# Designing a minibinder against an Actinomycetes PRC-barrel protein

The target, a PRC-barrel domain containing protein from Actinomycetes: MGYRERRVEMIARAAAPYLEPGEQIRTGFMTVTGSGIITVPAETIVVTDRAVLVVGRDGAQRLPRDVRFGKPSGIYHKFELDRTYKVHRQWFKEVVAADEALGASSTDDGPAAGPAAGEH

The starting binder, 92 residues long: VRVEERLDDRTVVRVTADDLDADGRNATYTLEATVDGRTRRGRLVVDGDTVTARKFSPDGRVIEEQTYPNVPFDEPMSFDALVDNVKEAAAQ

The site centres on a target loop, G36 to T39, and nearby strand residues V32, V40 and P41. Around them lie a helix bearing Y3, R6 and M10, and a patch including Y76, H88, R89 and Q90. The binder meets this surface with a sheet, a connecting loop and a helix.

All structures and binding changes here come from computer predictions, not measurements. Each candidate adds swaps to the baseline, the best binder so far, and those swaps are kept only if predicted binding improves.

## The sheet and helix around the target loop

Does L31F+L82R affect binding? It seems to: predicted binding weakens sharply. In the baseline, binder L31 rests against target I37, and binder L82 against target T39. The model cannot place this candidate reliably, so its new contacts are unknown. Arginine may suit a leucine's environment poorly, but the two swaps cannot be separated.

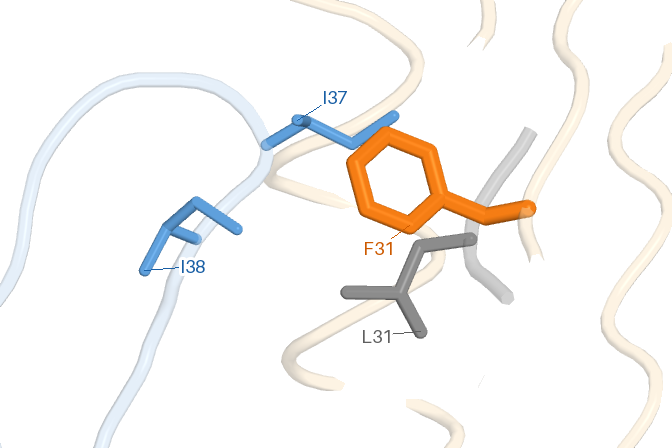
L31F near target I37 and I38, overlaid on the earlier pose, with the old side chain gray, the new one orange and target residues blue. The close-ups each come from a single predicted structure, whose polar contacts are dashed; the text follows the consensus of the predictions, so the two can differ.

Should N70A+V71L+D84N+V86D be a priority to make? No, predicted binding falls steeply, and no dependable pose emerges. Binder N70 touches target R57, and binder V71 meets target V40 and P41. D84N removes the charge that pairs with target R89, while V86D puts a charge where valine lies against target I37. Either change in charge could be costly.

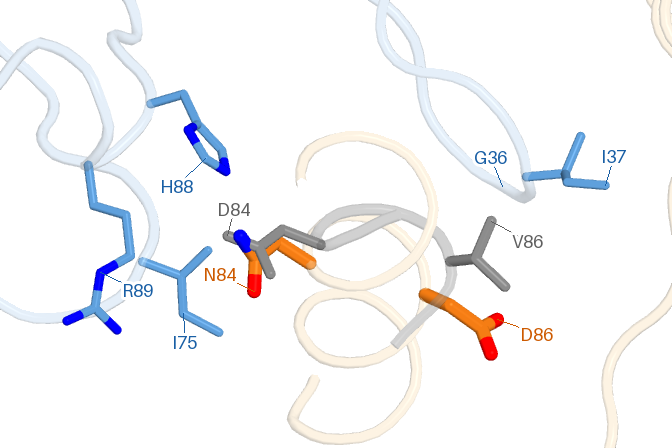
D84N and V86D with target G36, I37, I75, H88 and R89.

Is the interaction likely to be reinforced by L31W+Y68W+D80F+D84N? No, it is likely to be badly undermined, and the binder's placement is uncertain. Tryptophans replace binder L31, against target I37, and binder Y68, against target T33 and V40. Phenylalanine replaces the peripheral binder D80, and D84N again gives up the salt bridge to target R89. Crowding and the missing charge are both plausible causes.

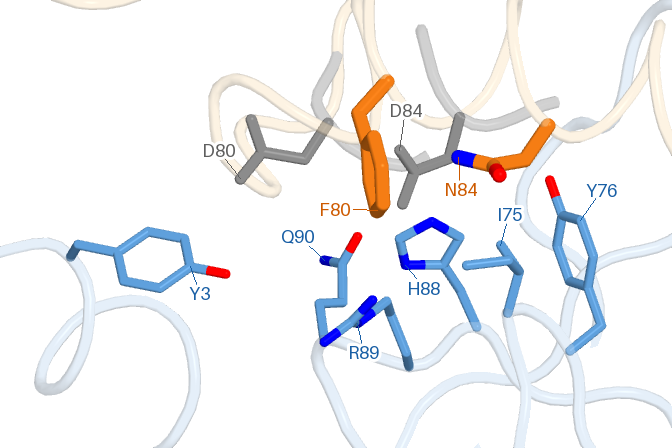
D84N and D80F near target Y3, H88, R89 and Q90.

## The connecting loop and its neighbours

Would P72R+E88L impair recognition of the target? Apparently not; predicted recognition stays about level. Binder P72 lies against target M30 and P41, whereas the arginine sits near the like charge of target R13. Binder D74 also loses its salt bridge to target R6. Meanwhile, binder position 88 goes from grazing target I75 to packing against target Y76, which may compensate. Neither swap is kept.

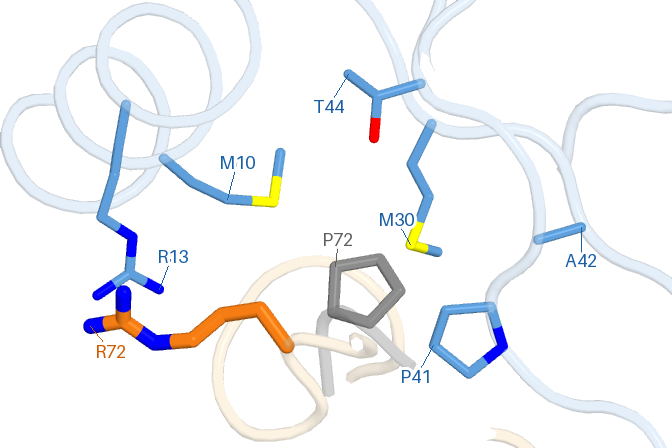
P72R among target M10, R13, M30 and P41.

Is K55R+V71D a poorer binder than the baseline? Yes, it is predicted to be much poorer, with no trustworthy pose. Binder K55 hydrogen-bonds to target S35 and lies along target I38; arginine keeps the charge but changes the geometry. V71D brings a carboxylate to target V40 and P41, whose nonpolar side chains offer little in return for the water it would shed.

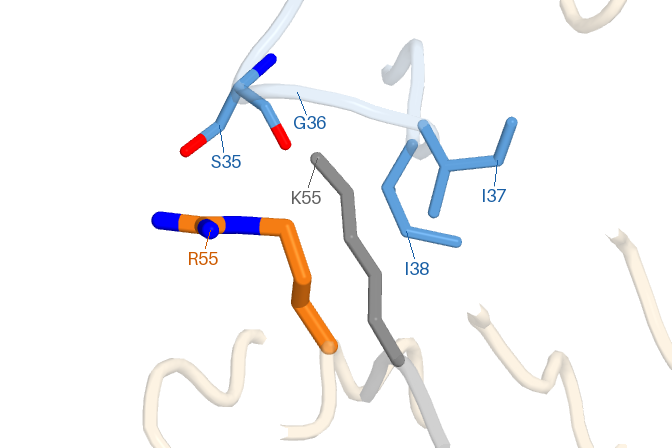
K55R beside target S35, G36, I37 and I38.

## The face that meets target V32 to P41

Does Y68F+A81L help, hurt or change nothing? It helps, according to the model. Binder F68 keeps the tyrosine's contacts with target T33 and V40. At binder position 81, alanine reaches only target H88, but leucine also reaches target V32, T39 and P41.

Nearby, binder L44 picks up target V40 as binder V71 lets it go, and binder L82 draws back from target T39. Filling spare room at position 81 is an appealing explanation, though neither swap is tested alone. Both enter the baseline.

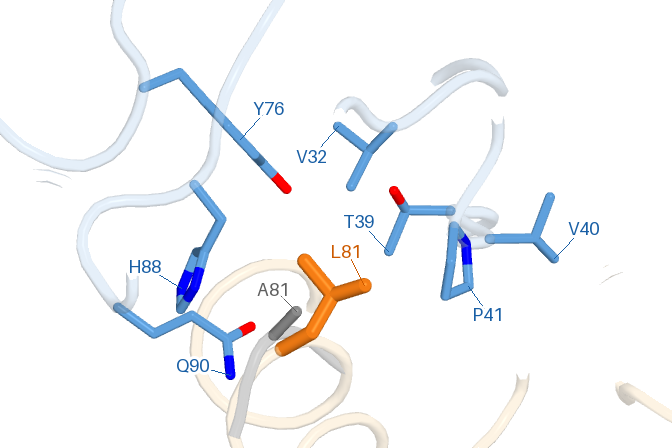
A81L surrounded by target V32, T39, P41 and H88.

Does M77F+D80N+N85M+E88W alter binding? It appears to: predicted binding drops heavily, and the pose is unresolved. Binder M77 nestles among target Y3, R7, M10 and W91, where a rigid ring may fit less well. Binder N85 hydrogen-bonds to target Y76 and the backbone of target G36 and I37, a role methionine cannot fill. The other swaps alter binder D80, at the margin, and binder E88, against target I75.

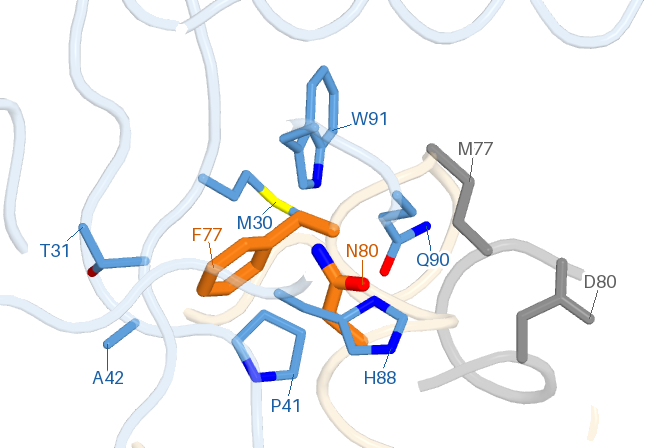
M77F and D80N overlaid on the earlier pose, near target P41, H88, Q90 and W91.

Is L44F+P69A+D80E+A89S worth prioritizing? No, expected binding is far lower, and the model finds no convincing arrangement. Binder L44 sits against target I38 and V40, where phenylalanine may be too bulky. A89S adds a hydroxyl beside target I37, P69A removes a ring that touches target R57, and D80E lengthens a marginal side chain. No single cause stands out.

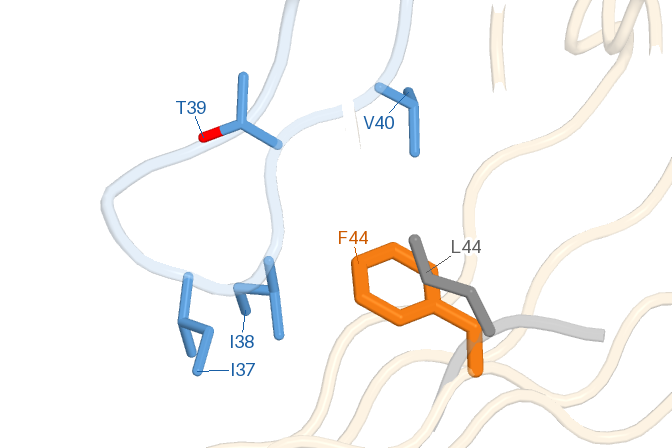
L44F beside target I37, I38, T39 and V40.

Would R43K+K55Y+V71I+E75P strengthen the interaction? No, it would probably weaken it greatly. Binder Y55 hydrogen-bonds to the backbone of target S35, I37 and I38, but lacks the lysine's bond to the S35 side chain. Binder I71 adds target M30, binder K43 still only skims target I38, and binder P75 loses a faint contact with target R6.

Elsewhere, binder V51, N70 and P72 lose contacts with target V40, R57 and M30, respectively, while binder E88 gains target Y76. These mixed changes do not clearly explain so large a drop.

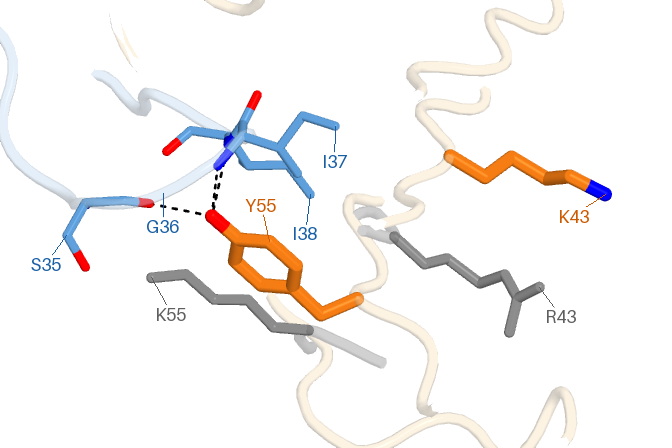
K55Y and R43K along target S35, G36, I37 and I38.

Is it true that L44I+D84G would impair recognition? Yes, severely in the prediction, which yields no reliable pose. L44I changes the branching of the side chain against target I38 and V40. D84G removes a hydrogen bond to target H88 and the salt bridge to target R89, and glycine also tends to destabilize helices.

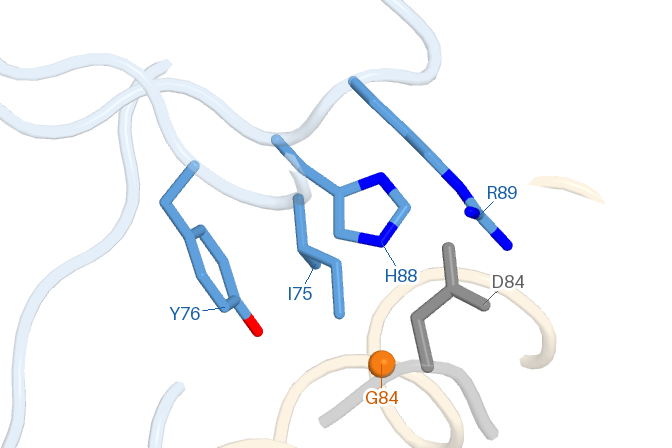
D84G with target I75, Y76, H88 and R89.

Does G42N+E64D+F68Y+L82A bind more poorly than the baseline? Yes, it is modelled as far weaker, and its position is uncertain. F68Y restores the starting tyrosine against target T33 and V40. Binder G42, E64 and L82 make only glancing contact with the target's S35 to T39 stretch. The interface says little about this result; replacing a glycine or shrinking a leucine could instead disturb the binder's fold.

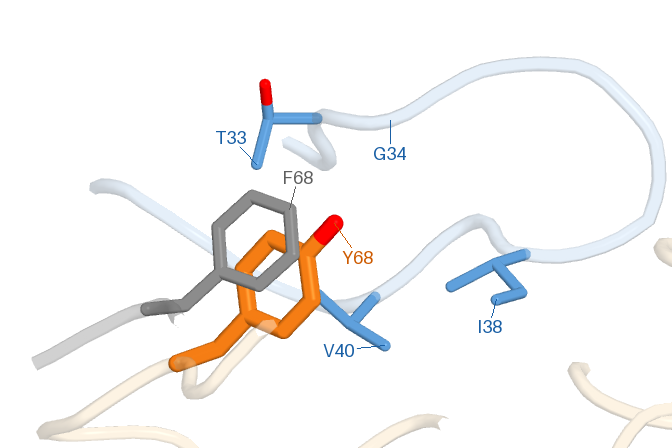
F68Y near target T33, G34, I38 and V40.

Is L44Q+N70Q helpful, harmful or neutral? It is predicted to be very harmful, leaving no credible pose. N70Q lengthens the amide beside target R57. L44Q puts a polar group against target I38 and V40, whose side chains cannot hydrogen-bond with it. Phenylalanine, isoleucine and glutamine at binder position 44 have all appeared in weaker candidates, hinting that shape matters as well as hydrophobicity.

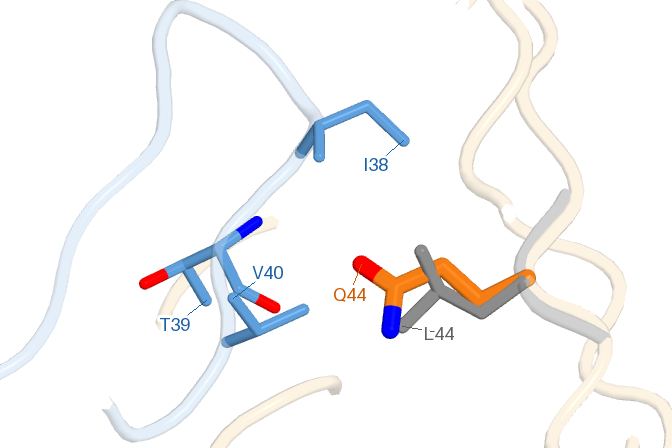
L44Q overlaid on the earlier pose, beside target I38, T39 and V40.

## The helix and the loop leading into it

Does D74W+L81Y make a difference to binding? It seems to: computed binding is much weaker. Binder W74 finds no stable partner, and the salt bridge to target R6 passes to binder E75. Binder Y81 keeps target V32 and H88, but trades the leucine's packing on target T39 and P41 for hydrogen bonds to T39.

Binder L44 and V51 lose target V40, and binder A53 loses target I38, while binder F68 and P72 gain target P41 and M10, respectively. The contacts leave the cause unclear, but new hydrogen bonds evidently do not guarantee a better prediction.

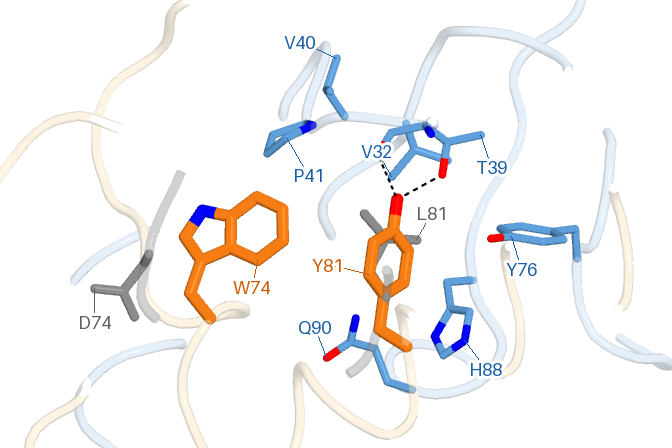
L81Y from the D74W+L81Y candidate, among target V32, T39, P41 and H88.

Should A53N+L81T move up the list to make? No, predicted binding falls a long way, with no secure placement. A53N introduces a larger, polar side chain against target I38. Threonine at binder position 81 is shorter than leucine and may not span the space between target V32, T39, P41 and H88.

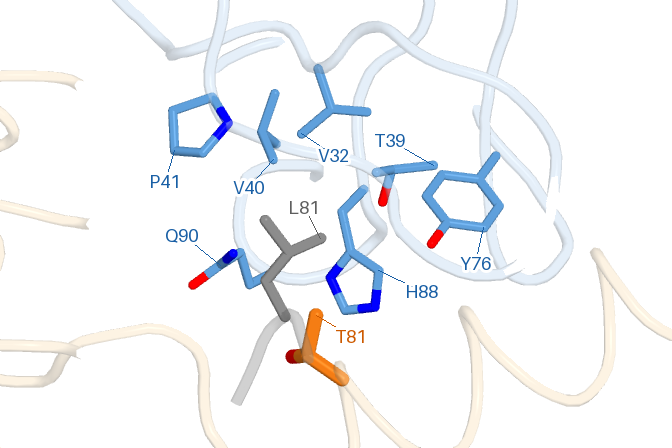
L81T with target V32, T39, P41 and H88.

Is L31M+R41F+N70V+M77F likely to reinforce the interface? No, it is expected to undermine it substantially, and the pose remains in doubt. Binder L31 contacts target I37, which binder R41 merely brushes, and binder N70 meets target R57. M77F again puts a ring among target Y3, M10 and W91. Its return in a weak candidate suggests methionine fits better, without isolating the effect.

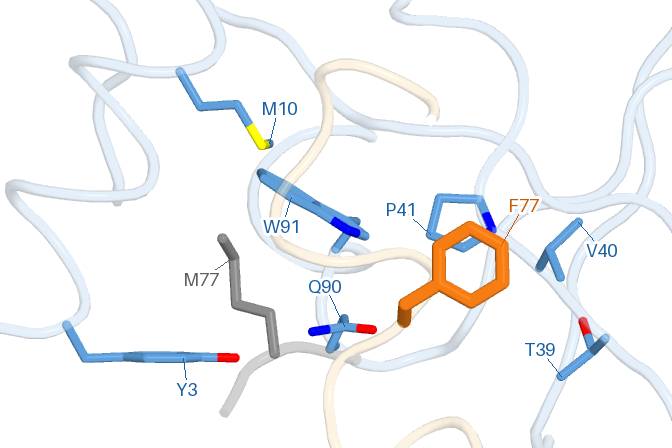
M77F overlaid on the earlier pose, near target Y3, M10, Q90 and W91.

Would L31F+R40K+E75Y+L81R harm recognition? No, recognition is predicted to improve. Binder R81 keeps the leucine's contacts with target V32 and H88, gives up target P41, and hydrogen-bonds to target Q90 and to both the backbone and side chain of target T39. Arginine's long stem and polar tip plausibly suit this mixed surface. Binder F31 still meets target I37, binder Y75 only grazes target R6, and binder K40 loses a faint touch on target I37.

The binder also shifts: its F68 gains target I38, its V71 regains target V40 and its M77 settles against target Q90. Binder L44, V51 and A53 lose the same contacts as with D74W+L81Y, so those losses alone do not decide the outcome. Nor does L31F always spoil a candidate. The swaps share the credit, and all four join the baseline.

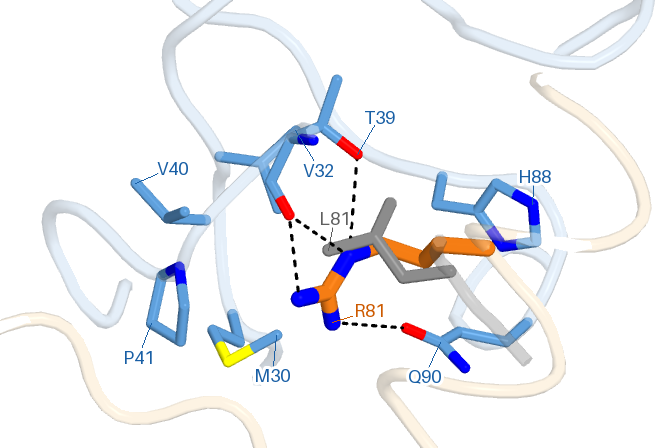
L81R among target V32, T39, H88 and Q90.

Is Y75I+R81V+D84L+N85Q a weaker binder than this baseline? Yes, far weaker by prediction, and it cannot be placed with confidence. Binder V81 and L84 cannot make their predecessors' side-chain bonds to target T39, Q90, H88 and R89. N85Q lengthens an amide that bonds to target I37, T39 and Y76, while Y75I alters a slight contact with target R6. Disruption of the helix's polar network is a likely explanation.

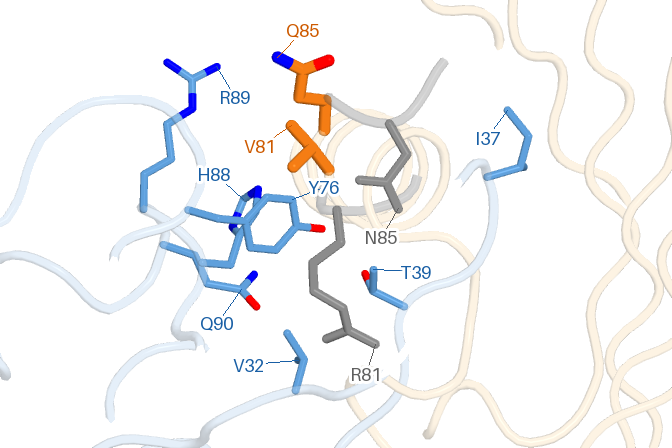
R81V and N85Q overlaid on the earlier pose, near target T39, Y76, H88 and Q90.

How does F31M+P76L+D80S+L82Y rate? It hurts predicted binding considerably. Binder M31 loses the phenylalanine's hold on target I37, and binder L76 loses the proline's on target Y3. Binder S80 and Y82 stay peripheral, like the residues they replace. The pose moves, with binder F68 taking over target V40 from binder V71. Losing packing at separate parts of the site may explain the decline.

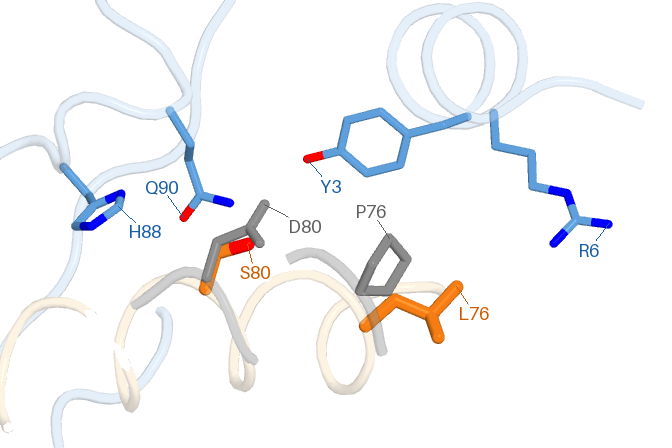
D80S and P76L near target Y3, R6, H88 and Q90.

## What this target wants

The best design carries L31F+R40K+Y68F+E75Y+A81R relative to the start. It is predicted to bind far better, with a confidently modelled interface.

Its sequence: VRVEERLDDRTVVRVTADDLDADGRNATYTFEATVDGRTKRGRLVVDGDTVTARKFSPDGRVIEEQTFPNVPFDYPMSFDRLVDNVKEAAAQ

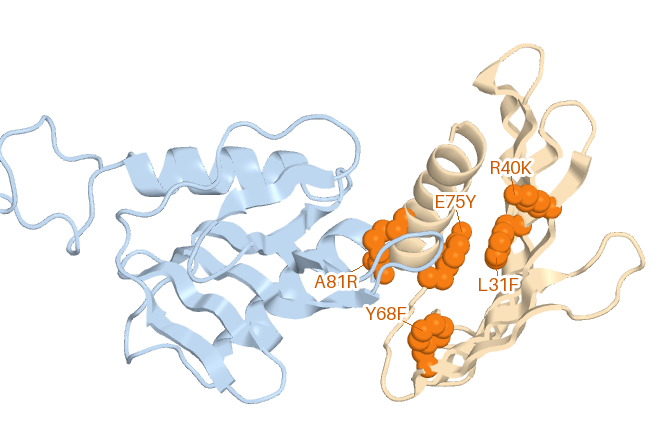
The final complex, with the target pale blue, the binder pale orange and side chains that differ from the start shown as orange spheres.

Because swaps always come in groups, preferences at single positions are inferences. The predictions favor nonpolar cover for the target's I37, I38 and V40, supplied by binder F31, L44, F68 and V71. They also favor keeping binder P76 against target Y3, and the flexible binder M77 among target Y3, M10, Q90 and W91.

Along the binder helix, the predictions favor a side chain at position 81 that reaches target V32, T39 and H88. Leucine and then arginine appear in improved candidates, whereas tyrosine, threonine and valine appear in much weaker ones. Binder D84 supplies an acid for target H88 and R89, and binder N85 a short amide for target T39, Y76 and the I37 backbone.

The changes to avoid, on these predictions, are new polar or charged groups against the target's I37, I38 and V40 side chains, a rigid ring at binder position 77, and replacements for binder L44, D84 or N85.